Target, a bacterial glucan biosynthesis periplasmic MdoG C-terminal domain-containing protein: MPDQNPELGTVQATRTGIGGVVGQPRTYFSWRFAVDFSGGTLSMMDRHAGVEAVVSASRGEVELVSARPLHSINGFRAMFDLVPDDSTDPIDIRLYLRLGTQALTETWLYQYHPPAPEARPL

Starting nanobody (VHH): DVQLVESGGGSVQAGGSLRLSCAASGKSFSIYLMGWFRQAPGKEREGVAAGFAESGSTYYADSVKGRFTVSLDNAENTVYLQMNSLKPEDTALYYCAAIVRYSDSPNPNDLRLYWGQGTQVTVSS

Structure prediction before any mutation:
């Protein structure tokens, strides 16, 4: 196991569920990810610092990206929704937090296995 | 580039006090936030306290609340850490950190993180 960079926050938890916007009808399938980061320079940040999540996926579209403080872990919760394409092939996802051009966390790596399109709830 | 110079470290007995300071110098920058980290031997570096330049808000680790006070002098680009009621567990190398904004950058979100070289605090029983 390589040593952690002590300046970088690390992943504490990953949670997933159905995507969408509260109070709006769901017209397509999406899957929501919530990733908690703590440690490193995140312990100096508040809600006014301008911390942002950077997300990329090998397939599909990423939407509703946010990063917000989570005081209970002295860190941040990043959230995004993934809209998979029509394939069932795995989707590789990368996520990290930054402040401007300065990376603040390790990169979270996740492989998502979308259900077949006919099995996806709305 | 911005340079950070820490001072005020040293050795004290438990219950004692120390005051750390850290001044940022450089061209065409302003402080976004400044704060203090510490690292004890064999442990990960941890955040201790921070001050935010625009809001004036502060952050403290739970382990230091009520004992440490951070203050940020925006005019002097200097952050202070008043450490009271020191415990042996506070023994560590203390690092100043600053996130700055360059006034001449074409990208207003071009923020940079800088670290000092550290100042040793030793608290004996």
């Amino acid at each position: 196991m390589p040593d952690q960079n002590p300046e970088l926050g690390t992943v504490q938890a990953t949670r997933t569920g159905i995507g969408g916007v509260v109070g709006q009808p769901r017209t397509y399938f999406s899957w929501r990810f919530a990733v908690d980061f703590s440690g490193g320079t995140l312990s100096m940040m508040d809600r006014h610092a301008g911390v942002e999540a950077v997300v990329s996926a090998s397939r599909g579209e990423v939407e509703l990206v946010s990063a917000r403080p989570l005081h209970s872990i002295n860190g941040f919760r990043a959230m995004f929704d993934l809209v998979p394409d029509d394939s069932t092939d795995p989707i590789d996802i990368r996520l990290y937090l930054r402040l401007g051009t300065q990376a603040l966390t390790e990169t979270w790596l996740y492989q998502y296995h979308p259900p077949a399109p006919e099995a996806r709830p709305l | 580039d911005v340079q950070l110079v820490e001072s005020g470290g040293g050795s004290v007995q438990a219950g004692g006090s120390l005051r750390l300071s850290c001044a940022a110098s450089g061209k065409s920058f302003s402080i976004y936030l400044m704060g203090w980290f510490r690292q004890a031997p064999g442990k990960e570096r941890e955040g201790v306290a921070a001050g935010f330049a625009e809001s004036g808000s502060t952050y403290y680790a739970d382990s230091v609340k009520g004992r440490f006070t951070v203050s940020l002098d925006n005019a002097e680009n200097t952050v202070y850490l008043q450490m009271n009621s020191l415990k042996p567990e506070d023994t560590a190398l203390y690092y100043c950190a600053a996130i700055v904004r360059y006034s001449d950058s074409p990208n207003p979100n071009d923020l940079r993180l800088y670290w000092g070289q550290g100042t040793q605090v030793t608290v004996s029983s």

The site was mostly loop, with target S43 and M44 in a helix. Initially, binder L33, F37, A50, F52 and A97 surrounded target M44, while CDR3 reached target T41, L99, T101 and Q102. Numbering is sequential along each chain, not an antibody scheme. All structures and effects on binding here were computed, not measured. Mutations always refer to the binder.

## Round 1: CDR1 and CDR2

L33→I/F52→T/S57→A left predicted binding about the same, so the starting design remained the incumbent. I33 kept target M44 and added M45. The small T52 lost the ring's contacts with target M44, M45 and D46, and A57 no longer grazed D46. Gain and loss may have cancelled.

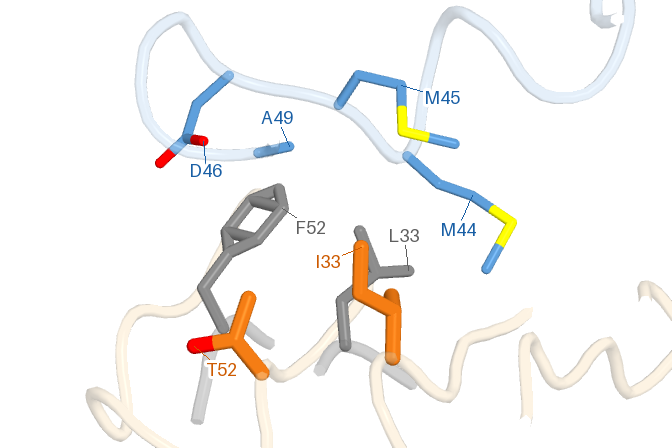
L33→I and F52→T beside target M44, M45, D46 and A49, with old side chains gray, new ones orange and target residues blue. Dashes in these pictures mark polar contacts in a single prediction; the discussion ignores those that don't recur across predictions.

## Round 2: position 113

With L113→S, predicted binding was weaker. The leucine had rested against target T41 and Q102. The variant could not be placed reliably, but a small polar serine probably left that surface uncovered.

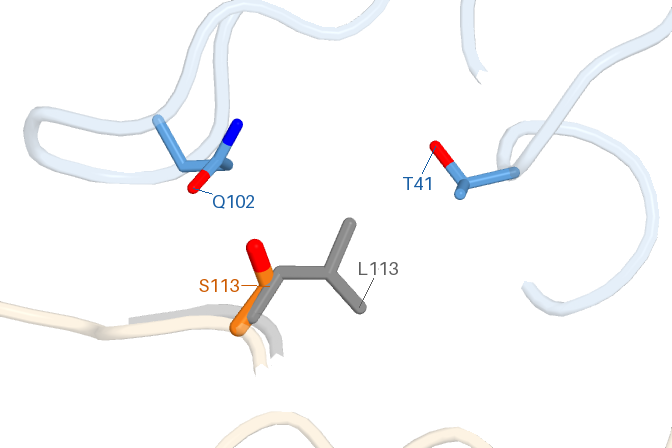
L113→S overlaid on the earlier pose, near target T41 and Q102.

## Round 3: position 109

N109→Y weakened predicted binding. The asparagine had only brushed target G100 and T101, and the variant's pose was uncertain. A ring may be too bulky beside that loop.

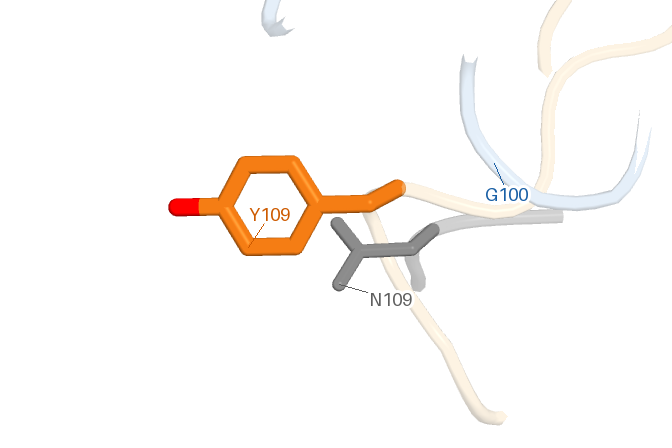
N109→Y superimposed on the earlier pose, beside target G100.

## Round 4: CDR2 and CDR3

F52→Y/S55→T/L113→F gave stronger predicted binding and became the incumbent. Y52 hydrogen-bonded to the target backbone at M44 and D46 and to the D46 side chain, plausibly exploiting its new hydroxyl. F113 lay against target P6 and T41 and made a backbone hydrogen bond with Q4. T55, like the serine, had no lasting contact.

The pose also shifted: binder Y59 gained a hydrogen bond to the target S43 backbone, and binder N109 settled against target G100. No single mutation could be credited.

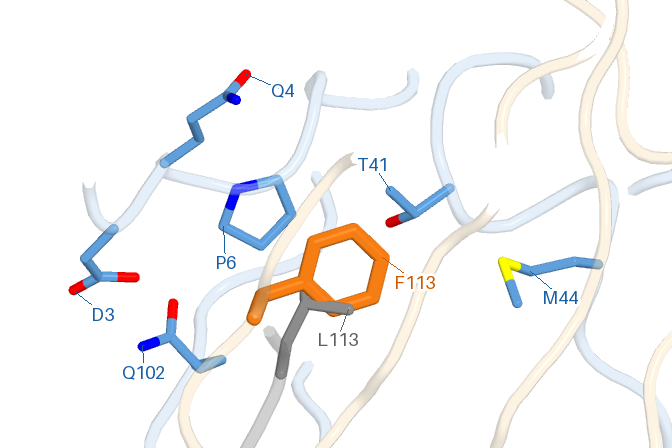
L113→F among target Q4, P6, T41 and Q102.

## Round 5: positions 32, 33 and 59

Predicted binding was far weaker for Y32→R/L33→R/Y59→I, with no dependable pose. The tyrosines had hydrogen-bonded to the target backbone, Y32 at A49 and Y59 at S43, which an isoleucine side chain cannot do. L33 had touched target M44, a greasy neighbour likely to suit arginine poorly.

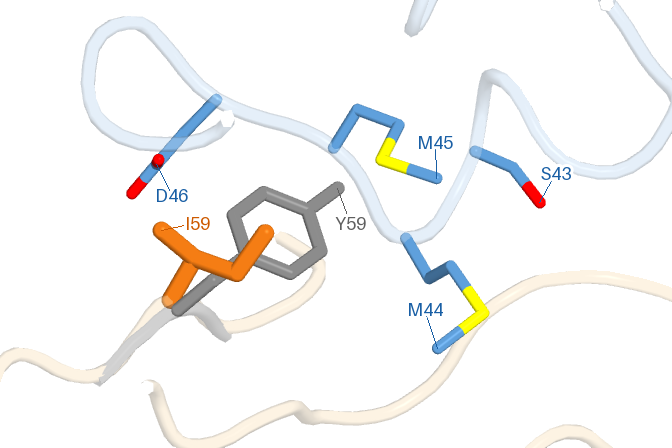
Y59→I laid over the earlier pose, with target S43 through D46.

## Round 6: position 52

Y52→L made predicted binding weaker. The resulting pose was unreliable, but leucine lacks a hydroxyl, so it presumably gave up the tyrosine's hydrogen bonding to target M44 and D46 without compensation in this background.

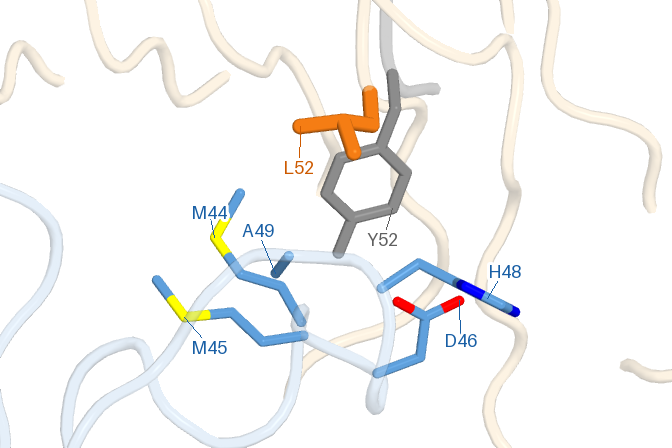
Y52→L near target M44, M45, D46 and A49.

## Round 7: positions 52, 112 and 114

Y52→E/R112→T/Y114→L produced much weaker predicted binding. R112 had formed a salt bridge with target D3, and Y114 had leaned on the same residue. Threonine cannot supply that charge, and glutamate at 52 may have repelled target D46, though the complex was too uncertain to check.

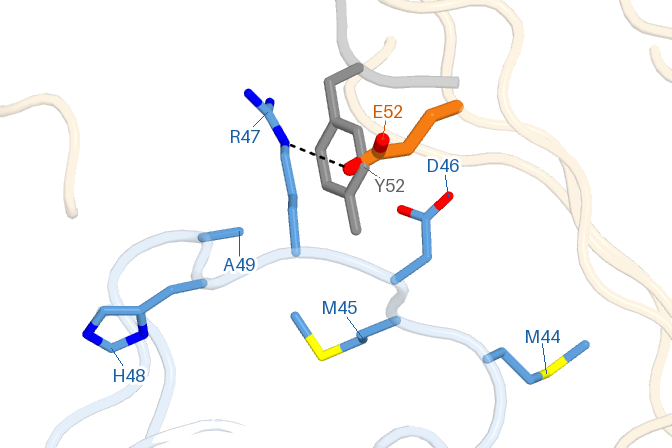
Y52→E beside the target stretch from M44 to A49.

## Round 8: position 59 and CDR3

For Y59→N/N107→L/N109→D/F113→Y, predicted binding was far weaker and the placement unclear. Y59 had covered target M44 through D46, a long reach for asparagine. N109 had hydrogen-bonded to target T101 through its backbone, N107 had only skimmed T101, and F113 had sat against P6 and T41. The damage could not be traced to one change.

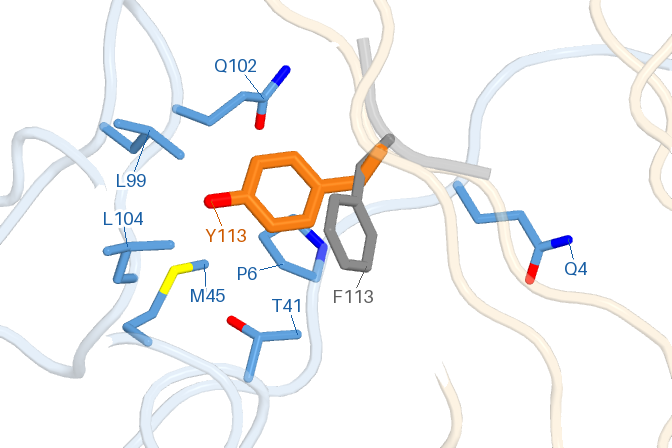
F113→Y with target Q4, P6, T41 and Q102.

## Round 9: position 52 and CDR3

Y52→T/A97→F/D110→L/F113→P left predicted binding far weaker, without a trustworthy pose. Proline lacks a backbone NH and may have broken the pairing of position 113 with target Q4. Phenylalanine could have crowded target M44, which A97 already touched. The ring at 52 was also gone, while D110 had made only marginal contact with target T101.

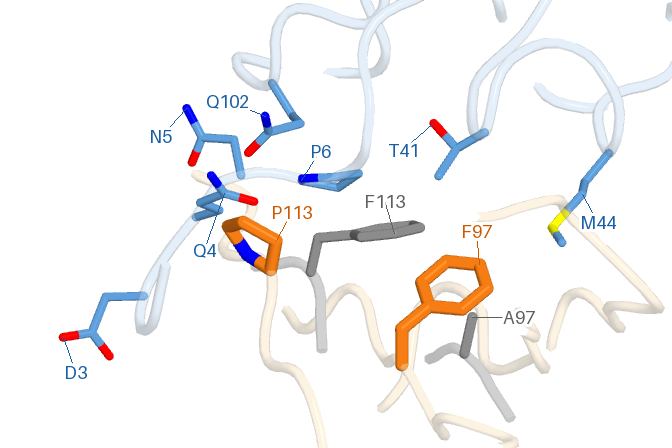
F113→P and A97→F near target Q4, P6, T41 and M44.

## Round 10: CDR1 and position 112

Weaker predicted binding followed L33→I/G35→R/R112→A. No clear pose emerged. I33 had been tolerated in round 1, so the likelier causes were a large charged residue replacing glycine beside target M44, or the lost salt bridge to target D3.

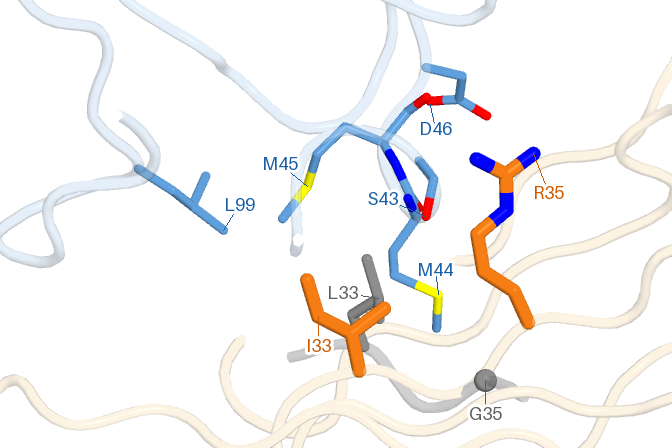
G35→R and L33→I around target M44, M45 and L99.

## Round 11: all three CDRs

With Y32→I/Y52→L/I99→L/N107→D, predicted binding was far stronger, and this became the incumbent. L52 traded the tyrosine's hydrogen bonds for close contact with target M45 and D46. Binder T55, carried over from round 4, now hydrogen-bonded to D46, and binder L33 reached M45.

I32 lost the hydrogen bond to the target A49 backbone and only grazed target L99. Binder residue 99 switched from target L99 to Q102, and D107 stayed at the fringe of T101.

Y52→L alone had weakened predicted binding, so its effect evidently depended on the accompanying mutations. Perhaps they let CDR2 reseat, with T55 taking over the bonding to D46.

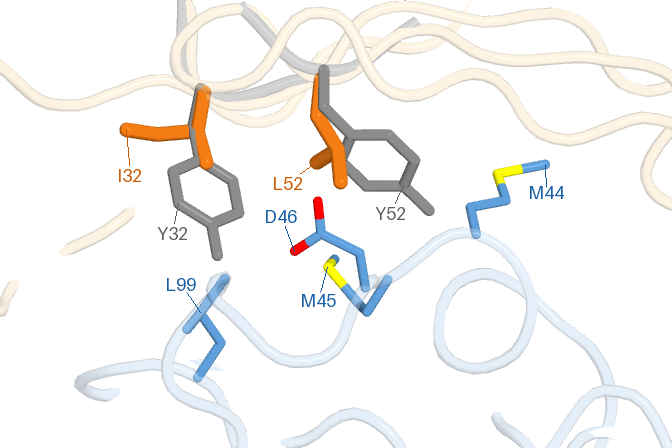
Y52→L and Y32→I with the old binder overlaid on the new pose, beside target M44, M45, D46 and L99.

## Round 12: positions 33, 59 and 114

L33→Y/Y59→T/Y114→Q made predicted binding much weaker. Y33 still met target M44 and M45. T59 lost target S43 but hydrogen-bonded to the M44 backbone, and Q114 gave up faint contacts with target D3 and Q4. Meanwhile, binder L52 moved from target M45 and D46 to H48, a displacement that may have outweighed the new bond.

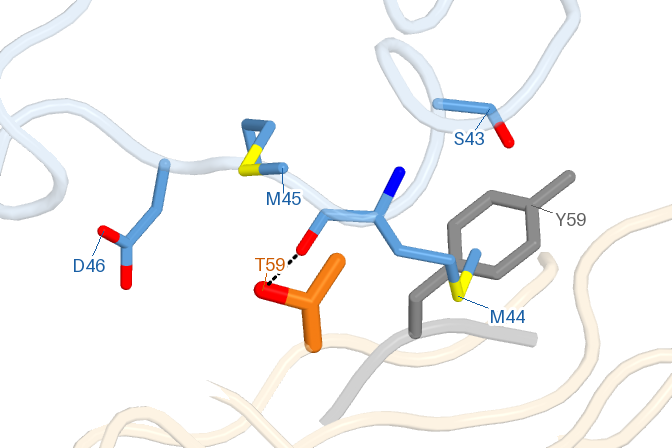
Y59→T next to target S43 through D46.

## Round 13: position 111

L111→Y gave weaker predicted binding. The tyrosine kept the leucine's contact with target L99 and its backbone hydrogen bond to T101, and added G100. Binder F113 lost target N5, but the contacts did not clearly explain the decline.

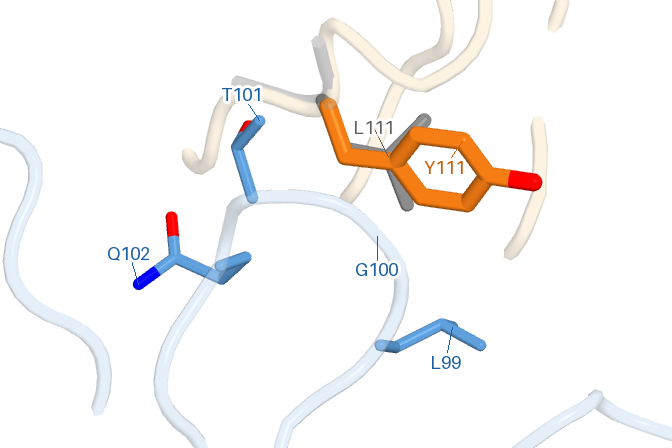
L111→Y against the target loop from L99 to Q102.

## Round 14: position 59

Predicted binding was weaker with Y59→K. The tyrosine had lain against target S43 and M44. Lysine kept M44 and hydrogen-bonded to target N74 and the backbone of S43 and M45. However, binder L33 lost target M44, and L52 slid from M45 toward H48 and A49. As in round 12, new hydrogen bonds apparently did not repay disturbed packing around the methionines.

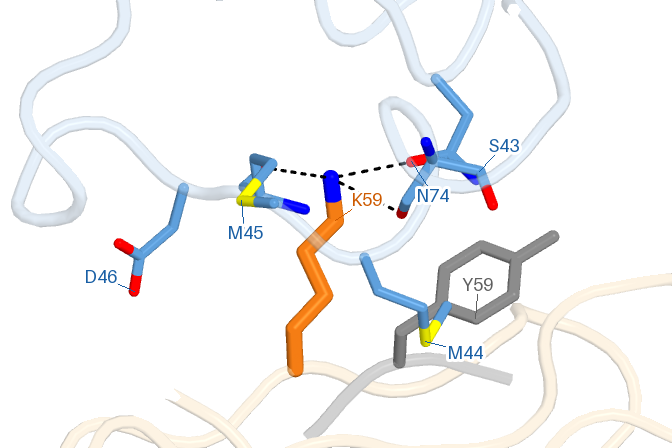
Y59→K with target S43, M44, M45 and N74.

## Round 15: position 52

L52→I resulted in far weaker predicted binding. Leucine had fitted against target M45 and D46, whereas isoleucine only skimmed M44 and D46. Binder T55 lost its hydrogen bond to D46, and S57 lost its contact there too. Branching closer to the backbone probably unsettled this CDR2 arrangement.

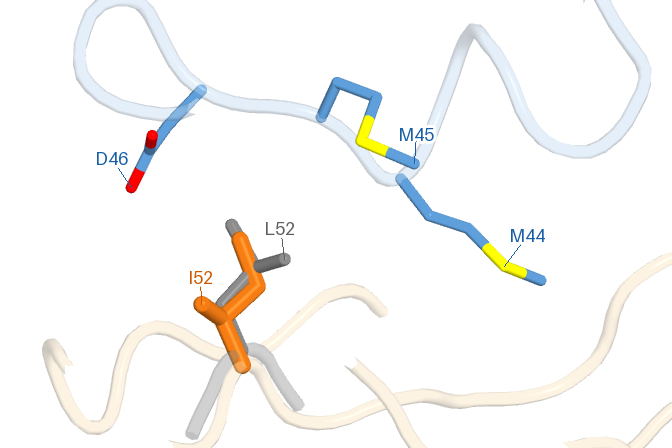
L52→I beside target M44, M45 and D46.

## Round 16: position 113

F113→W strengthened predicted binding and became the incumbent. Tryptophan retained target N5 and P6 and also reached T41 and Q102, so the larger ring seemed to bridge the target's N-terminus and the neighbouring loops. Binder L111 gained contact with target G100 and a backbone hydrogen bond to Q102. The improvement came despite a few lost contacts and binder E44 approaching the like-charged target E7.

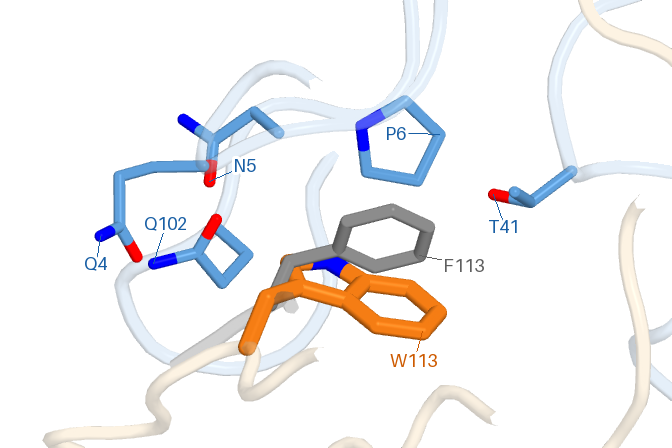
F113→W among target N5, P6, T41 and Q102.

## The resulting design

The round 16 design was the best overall, with a confidently modelled interface and far stronger predicted binding than the start. It carried Y32→I/F52→L/S55→T/I99→L/N107→D/L113→W.

Final sequence: DVQLVESGGGSVQAGGSLRLSCAASGKSFSIILMGWFRQAPGKEREGVAAGLAETGSTYYADSVKGRFTVSLDNAENTVYLQMNSLKPEDTALYYCAALVRYSDSPDPNDLRWYWGQGTQVTVSS

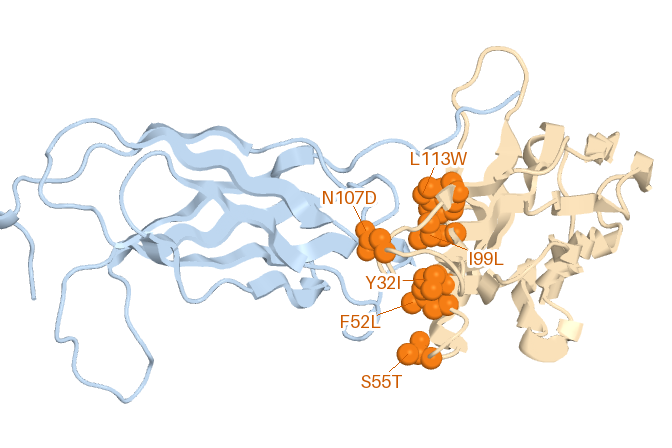
The final complex, with the target pale blue, the binder pale orange and side chains differing from the start as orange spheres.

## What this target wants

The predictions favored a hydrophobic cradle for target M44 and M45, built from binder L33, F37, A50, L52 and Y59. Every variant that replaced Y59 had weaker predicted binding, though only lysine was tried alone. At target D46, the favored partners were the small hydroxyl residues T55 and S57. Position 52 depended on context: tyrosine beat leucine in an earlier background, while leucine far outdid isoleucine in the later one.

In CDR3, the predictions favored a large aromatic at 113, best of all tryptophan, spanning target N5, P6, T41 and Q102. Binder N109 and L111 held the target's L99–Q102 loop, partly through backbone hydrogen bonds, and framework R45, Y95 and W115 met its N-terminus.

The single mutations argued against serine at 113, tyrosine at 109 or 111, and lysine at 59. Arginine near target M44 and glutamate near target D46 also looked unfavorable, though only within combinations. Added hydrogen bonds were not favored when they came with poorer packing around the methionines.